Client: The target is an ATPase from Actinomycetes, possibly just one domain of it: MVDVVTRITIDRPIAEVAAYARDPATATEWYRNIASSRQLTPDPLRVGSKIAFVANFLGRHLEYVYEVVEMVDDRRFVMRTSDGPFAMETTYEWEALGGSSTRMSLRNRGTPTGFSKLVAPLMSPAMRRANRTDLRTLKARLET

The starting nanobody is: EVQLVESGGGLVQAGGSLRLSCVASGIIVEDYEMAWYRQPPGNERDWVATILGKHTVYADSVKGRFTVSRDNAKNTLYLQMNSLEPEDTATYYCWDRDNSIWGQGTLVTVSS

Backbone model:
Amino acid sequence: MVDVVTRITIDRPIAEVAAYARDPATATEWYRNIASSRQLTPDPLRVGSKIAFVANFLGRHLEYVYEVVEMVDDRRFVMRTSDGPFAMETTYEWEALGGSSTRMSLRNRGTPTGFSKLVAPLMSPAMRRANRTDLRTLKARLET
Amino acid sequence: EVQLVESGGGLVQAGGSLRLSCVASGIIVEDYEMAWYRQPPGNERDWVATILGKHTVYADSVKGRFTVSRDNAKNTLYLQMNSLEPEDTATYYCWDRDNSIWGQGTLVTVSS
Repeated sequence: MVDVVTRITIDRPIAEVAAYARDPATATEWYRNIASSRQLTPDPLRVGSKIAFVANFLGRHLEYVYEVVEMVDDRRFVMRTSDGPFAMETTYEWEALGGSSTRMSLRNRGTPTGFSKLVAPLMSPAMRRANRTDLRTLKARLET
Repeated sequence: EVQLVESGGGLVQAGGSLRLSCVASGIIVEDYEMAWYRQPPGNERDWVATILGKHTVYADSVKGRFTVSRDNAKNTLYLQMNSLEPEDTATYYCWDRDNSIWGQGTLVTVSS
């Protein structure tokens, strides 16, 4: 069971940050460990949309489908495993800090399975580290 | 050249079942994102289902009634349609998303 929350401040308006962060087409631009992201349901992105991811994490090649289960304006976006080797939930939250800055929170929680007992205690620290790196990349791309 | 040929359409009574086939050439269906769409008379094409690798996803209107599968040895995509309703009447198309290629379509008519 993991429950990791990471936050960052991005000097861009909330609408710009939320649109970039939740867009499956941009996921490989800022997530280091995601090799591909493809929306399997038709555009536009909405609650019920399903997105196929291919990722490499802690030595594992992972293929899974997330379903969008919440999408509340530019404030909250929740995806949950619909098909794959693990039960995970990813939550993005955005809060405007004035007209030109945004706080973004990235939460990953769930029960990643298929990892060895040797790897299990490294899961939360590794995920936290990866999320910090990914959020820094997202910030850098948006602020250029 | 990529070609997709649908077959298996016809007239069926409400509550009945039908299996559509989409035979592909020029691609290996196992490796490509493939989908079924349908076009009801006088309407636009509506998404029905997508298959990518082992993952299948369905429109809410057909979930639980329709199943996508494939036979890799025959390079063929299937759509099993059960509990058919008159609202399922449409021309059904298979679609190769990666090459943007459509089949010619096969007509399904569900009578009440």

Consultant: Every structure and effect on binding here is computed, so each is a plausible guess from a prediction model rather than a measurement.

Client: Numbering straight along each chain, the first design changes the binder's Thr50 to Arg, His55 to Gln and Arg97 to Gly. What do those residues do, and what happens?

Consultant: In CDR2, Thr50 rests against target Leu40 and hydrogen-bonds to its backbone, while His55 touches target Tyr64 and Val65 and hydrogen-bonds to Asp83. In CDR3, Arg97 bonds to the backbone of target Gln39, close to the like charge of Arg38. The result is a large predicted loss, with no reliable placement on the target. No single edit can be blamed, and the starting design stays the reference.

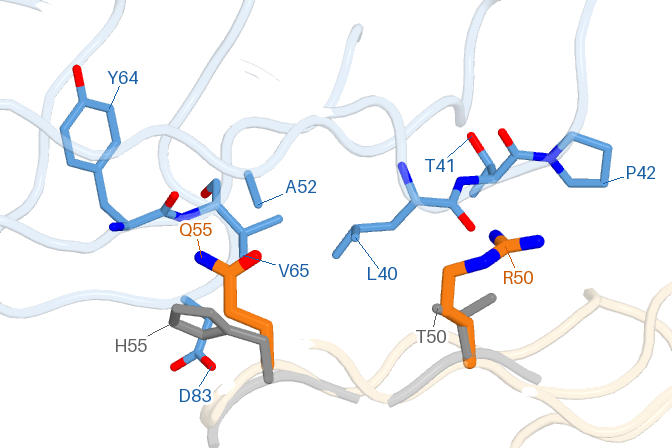
His55 to Gln and Thr50 to Arg overlaid on the reference pose near target Leu40, Tyr64, Val65 and Asp83, with old side chains gray, new ones orange and target residues blue. Only one of the repeated predictions is pictured each time, with dashes for its possible hydrogen bonds; only those that persist from model to model count as bonds in the text.

Client: What about Leu52 to Asp, Arg97 to Glu and Asp98 to Ser?

Consultant: The binder's Leu52, in CDR2, lies against target Leu40, and Asp98, next to Arg97, forms a salt bridge with target Arg38. This set is predicted to diminish binding sharply, and its pose is uncertain. Putting a charge beside a leucine and removing a salt bridge could both be costly.

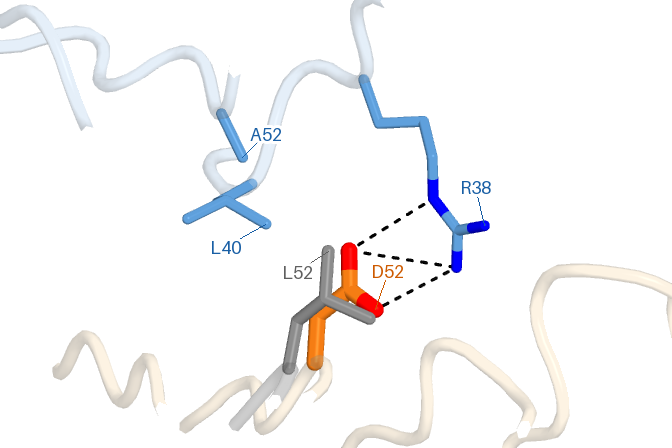
Leu52 to Asp, with target Arg38, Leu40 and Ala52.

Client: And Arg97 to Phe alone?

Consultant: That replaces the positive side chain near target Arg38 and Gln39. It gives a predicted loss, though a more moderate one. With no trustworthy pose, I can only suggest that a rigid, hydrophobic ring suits this polar spot poorly.

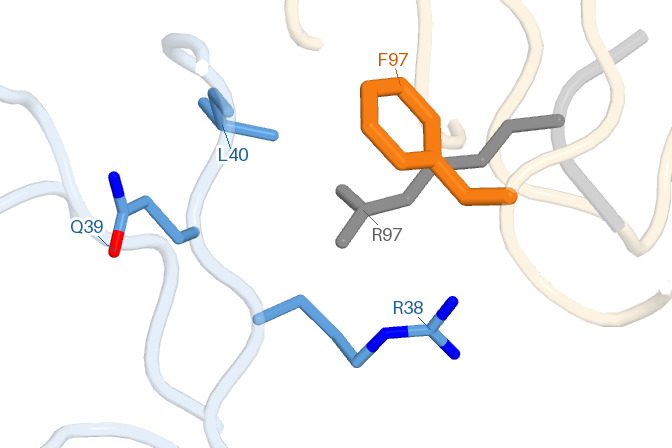
Arg97 to Phe, with target Arg38, Gln39 and Leu40.

Client: How do Thr50 to Ile, His55 to Ser and Arg97 to Asp fare?

Consultant: The original residues hydrogen-bond to target Leu40, Asp83 and Gln39, respectively. The predicted loss is large, and the binder finds no settled position. An aspartate near target Arg38 looks attractive on charge alone, but any benefit is hidden by the combination.

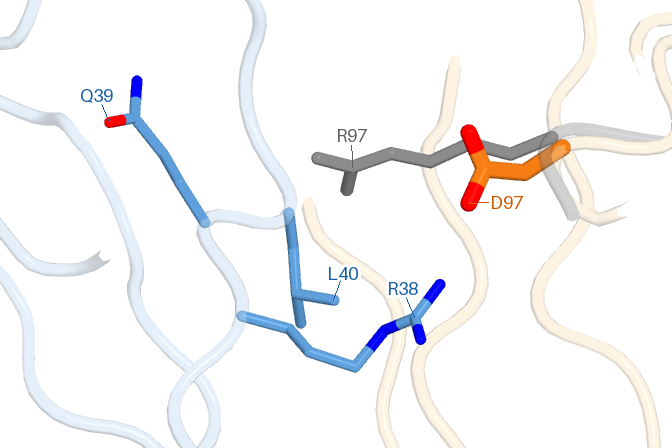
Arg97 to Asp overlaid on the reference pose, with target Arg38, Gln39 and Leu40.

Client: Suppose we change Glu33 to Thr, Arg97 to Leu and Asp98 to Glu.

Consultant: The binder's Glu33, in CDR1, forms a salt bridge with target Arg38, as Asp98 does, so all of these edits surround that arginine. Together they are predicted to diminish binding greatly. The new contacts can't be read with confidence, but removing one acid and lengthening the other may upset the polar arrangement there.

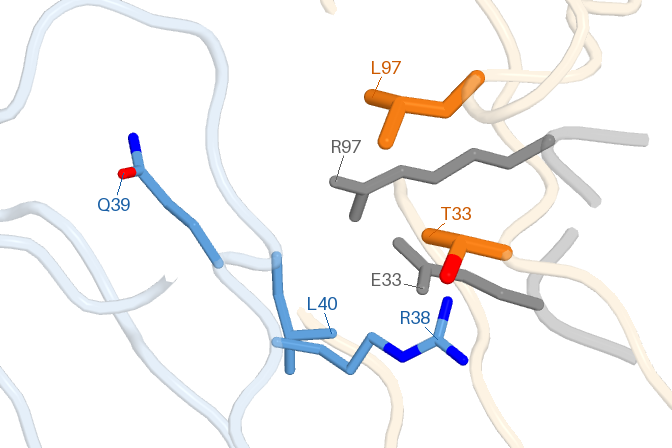
Glu33 to Thr and Arg97 to Leu, with target Arg38, Gln39 and Leu40.

Client: What does Asp98 to Phe do by itself?

Consultant: It gives up Asp98's salt bridge to target Arg38, and a clear predicted loss follows. The pose is doubtful. An aromatic ring can stack against arginine, but here that apparently doesn't make up for the missing negative charge.

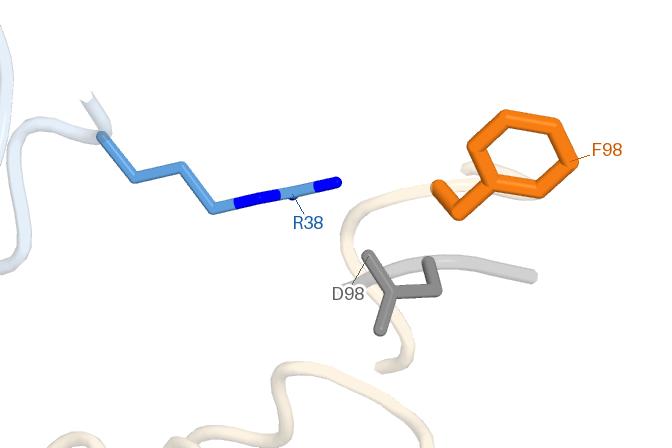
Asp98 to Phe, with target Arg38.

Client: And Thr50 to Ile with nothing else?

Consultant: Thr50 both touches target Leu40 and bonds to its backbone. This edit alone brings a large predicted loss and leaves the docking unresolved. Isoleucine is branched like threonine but bigger and without a hydroxyl, so the likely cause is the missing hydrogen bond, crowding or both. It could also be enough to explain the earlier design that contains it.

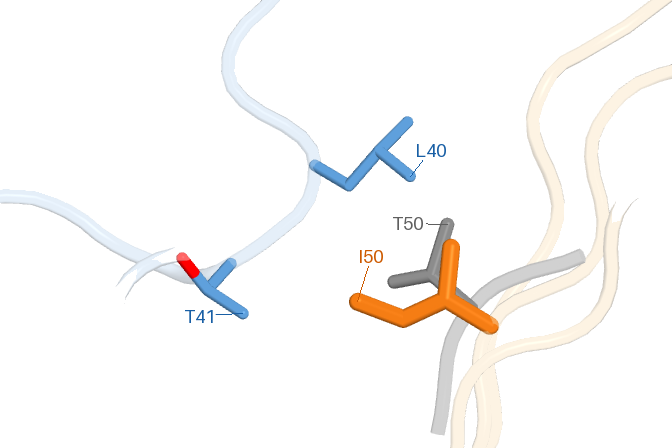
Thr50 to Ile, with target Leu40 and Thr41.

Client: How about Val57 to Trp?

Consultant: The binder's Val57, in CDR2, nestles against target Leu40 and Lys50. Tryptophan is predicted to diminish binding severely, with no dependable complex to inspect. Its double ring is probably too large for the space valine fills.

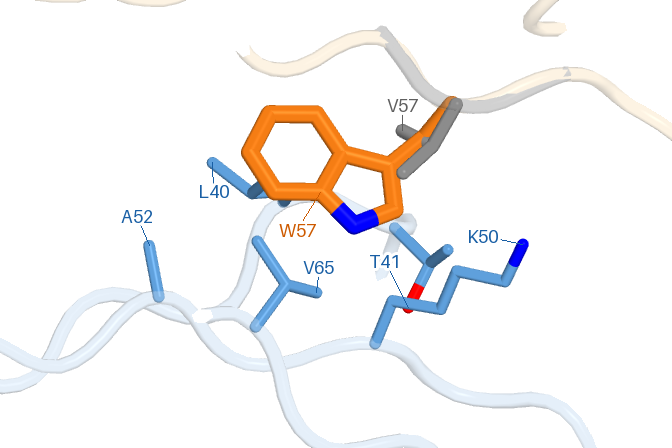
Val57 to Trp overlaid on the reference pose, with target Leu40, Thr41, Lys50, Ala52 and Val65.

Client: Take Thr50 to Leu, Leu52 to Asn and Arg97 to Met together.

Consultant: Thr50 and Leu52 both meet target Leu40, and Arg97 reaches the neighboring Gln39. The predicted loss is again large, and the binding mode unclear. Leucine at 50 lacks a hydroxyl, as isoleucine does, though the other edits may contribute.

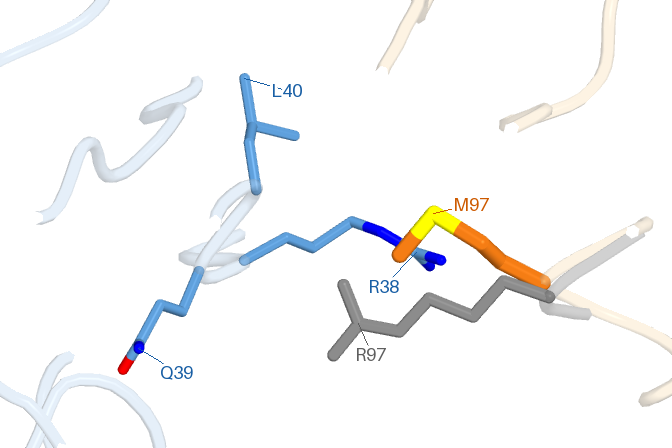
Arg97 to Met overlaid on the reference pose, with target Arg38, Gln39 and Leu40.

Client: What comes of Glu33 to Pro, Leu52 to Ile and Val57 to Ser?

Consultant: Glu33 pairs with target Arg38, while Leu52 and Val57 flank target Leu40. This design comes out as a heavy predicted loss, without a credible pose. Proline could distort the backbone, and the other edits reshape or shrink the nonpolar surface around Leu40, but their effects can't be separated.

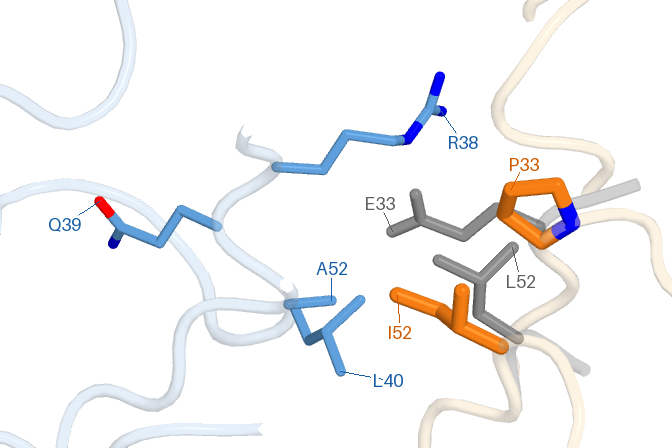
Leu52 to Ile and Glu33 to Pro overlaid on the reference pose, with target Arg38, Gln39, Leu40 and Ala52.

Client: And Thr50 to Val, Leu52 to His and Val57 to Met?

Consultant: All of the original residues contact target Leu40. Replacing them is predicted to diminish binding steeply, and the model can't place the binder reliably. Valine keeps threonine's shape without its hydroxyl, which fits a role for that hydrogen bond, although the accompanying edits prevent a clean test.

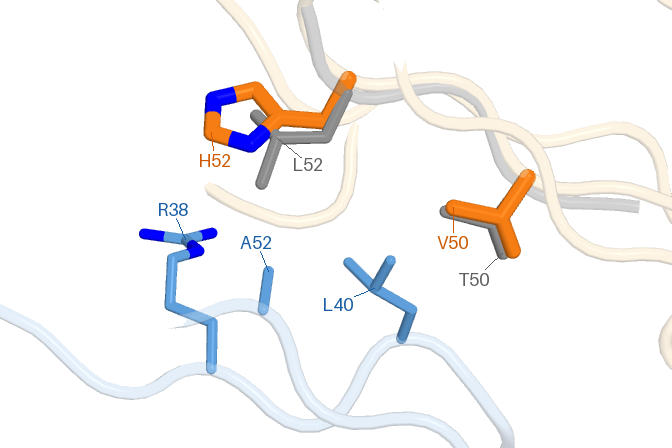
Leu52 to His and Thr50 to Val overlaid on the reference pose, with target Arg38, Leu40 and Ala52.

Client: What if the only edit is Leu52 to Met?

Consultant: That swaps one hydrophobic neighbor of target Leu40 for another. Even so, there is a predicted loss of moderate size, and the pose becomes uncertain. Leucine's branched shape may fit better than a flexible, unbranched chain.

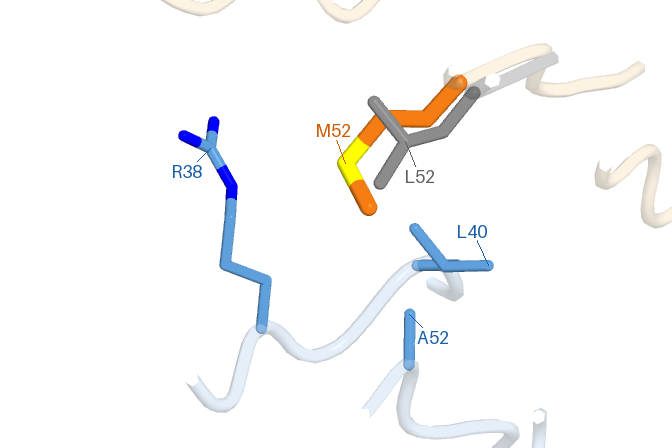
Leu52 to Met, with target Arg38, Leu40 and Ala52.

Client: How does Arg97 to Asn compare?

Consultant: Arg97 has its bond to the backbone of target Gln39 and its like-charge neighbor, Arg38. Predicted binding is essentially unchanged, so the reference stays. Asn97 makes no lasting contact with the target. Perhaps losing the bond and relieving the repulsion cancel out, or neither matters much. Either way, the loss with phenylalanine seems to reflect the ring more than the missing arginine.

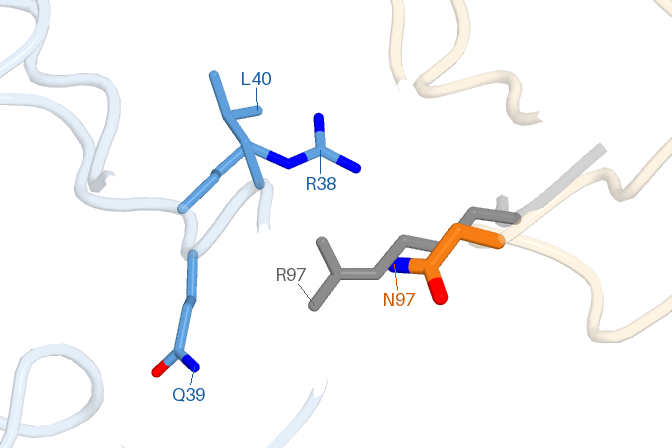
Arg97 to Asn, with target Arg38, Gln39 and Leu40.

Client: And His55 to Phe?

Consultant: His55 lies against target Tyr64 and Val65 and hydrogen-bonds to Asp83. This edit yields a large predicted gain, and the design becomes the reference. Phe55 keeps the contacts with Tyr64 and Val65, touches Asp83 without a hydrogen bond, and also reaches target Glu63. A larger, less polar ring probably covers this strand surface better, outweighing the lost bond.

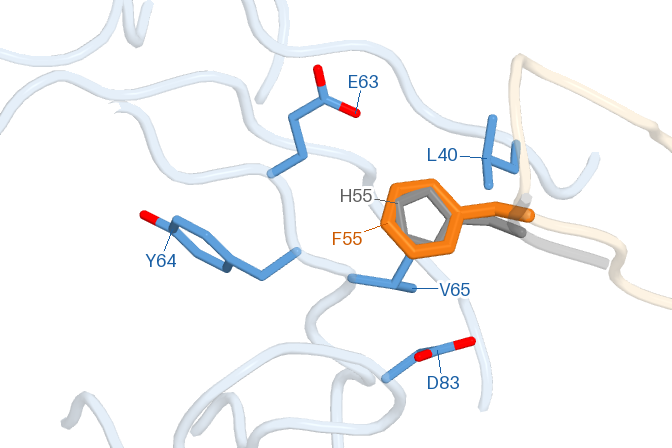
His55 to Phe, with target Leu40, Glu63, Tyr64, Val65 and Asp83.

Client: With Phe55 in place, what about Asp31 to Leu, Glu33 to Gln and Asn99 to Ser?

Consultant: The binder's Asp31 in CDR1 and Asn99 in CDR3 have no persistent target contacts, while Glu33 leans on target Arg38 and forms a salt bridge with it. The combination is predicted to boost binding clearly, and all three edits enter the reference. Gln33 hydrogen-bonds to Arg38 and to the backbone of target Gln39, and touches Leu40. Meanwhile, binder Arg97 loses its own bond to Gln39, and Leu31 and Ser99 make no regular contact. An amide can both donate and accept hydrogen bonds, which makes Gln33 a plausible source of the gain, but it isn't tested alone.

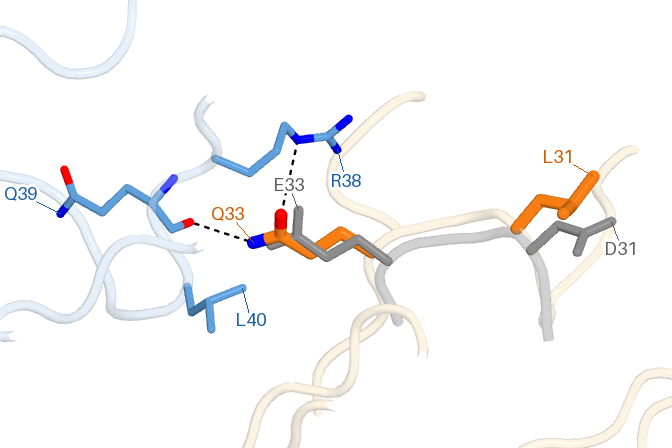
Glu33 to Gln and Asp31 to Leu, with target Arg38, Gln39 and Leu40.

Client: What happens with Ser100 to Lys?

Consultant: Ser100, in the binder's CDR3, has no consistent contact with the target. The prediction shows no real change, and the edit isn't kept. Lys100 doesn't engage the target either, so its charge presumably has little to act on.

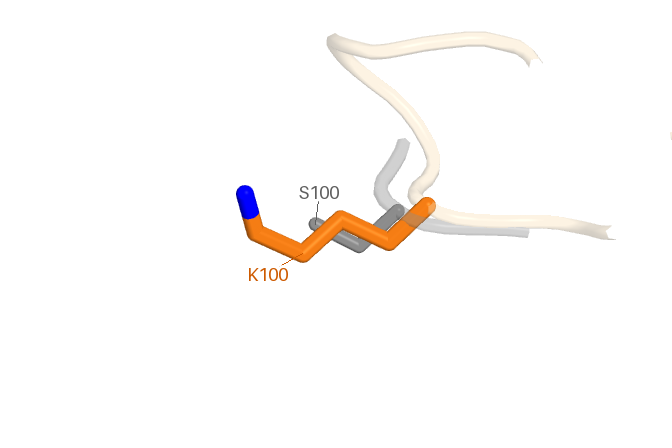
Ser100 to Lys, with no target residue close enough to be drawn.

Client: And Ile28 to Asp?

Consultant: Ile28, in the binder's CDR1, also sits clear of the target. Predicted binding stays about level, and the reference is unchanged. Asp28 picks up no stable contact, which likely explains why such different chemistry matters so little.

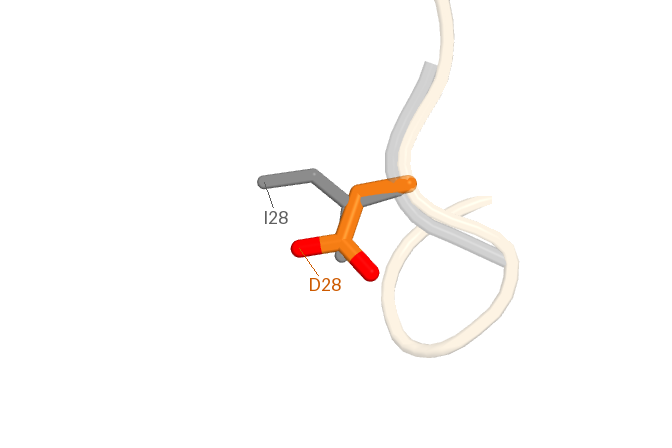
Ile28 to Asp, with no target residue near enough to be shown.

Client: Which design is best overall?

Consultant: The one carrying Asp31 to Leu, Glu33 to Gln, His55 to Phe and Asn99 to Ser. It shows a large predicted gain over the start, and its interface is modelled with confidence.

Its sequence is: EVQLVESGGGLVQAGGSLRLSCVASGIIVELYQMAWYRQPPGNERDWVATILGKFTVYADSVKGRFTVSRDNAKNTLYLQMNSLEPEDTATYYCWDRDSSIWGQGTLVTVSS

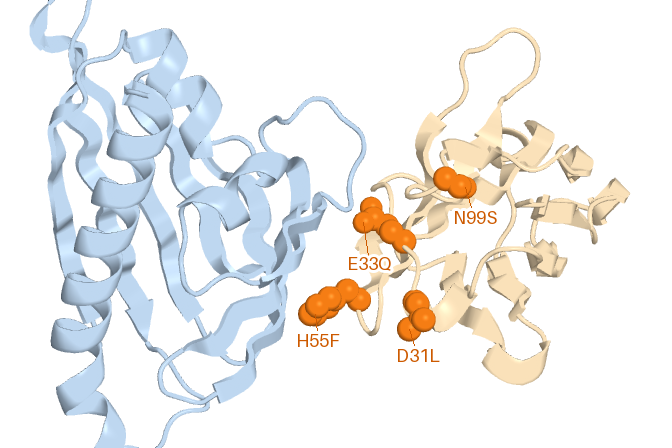
The whole final complex, with the target pale blue, the binder pale orange and the side chains that differ from the start as orange spheres.

Client: So what does this target want from a binder?

Consultant: The predictions favor a close fit around target Leu40, supplied by binder Thr50 with its backbone hydrogen bond, branched Leu52 and compact Val57. The binder's framework Trp47 covers the adjoining target Thr41 and Pro42, though no design varies it. At binder position 55 they favor a hydrophobic aromatic ring, phenylalanine, against target Glu63, Tyr64, Val65 and Asp83.

For target Arg38, they favor keeping the salt bridge from binder Asp98, with Leu52 alongside. Glutamine at binder position 33 also bonds to Arg38 and to the Gln39 backbone, though it shares credit with the edits at 31 and 99. Binder position 97 accepts arginine or asparagine, and the edits at 28 and 100 make little difference.

On the binder, the predictions argue against a larger nonpolar residue at 50, methionine at 52, a bulky ring at 57, and phenylalanine at 97 or 98.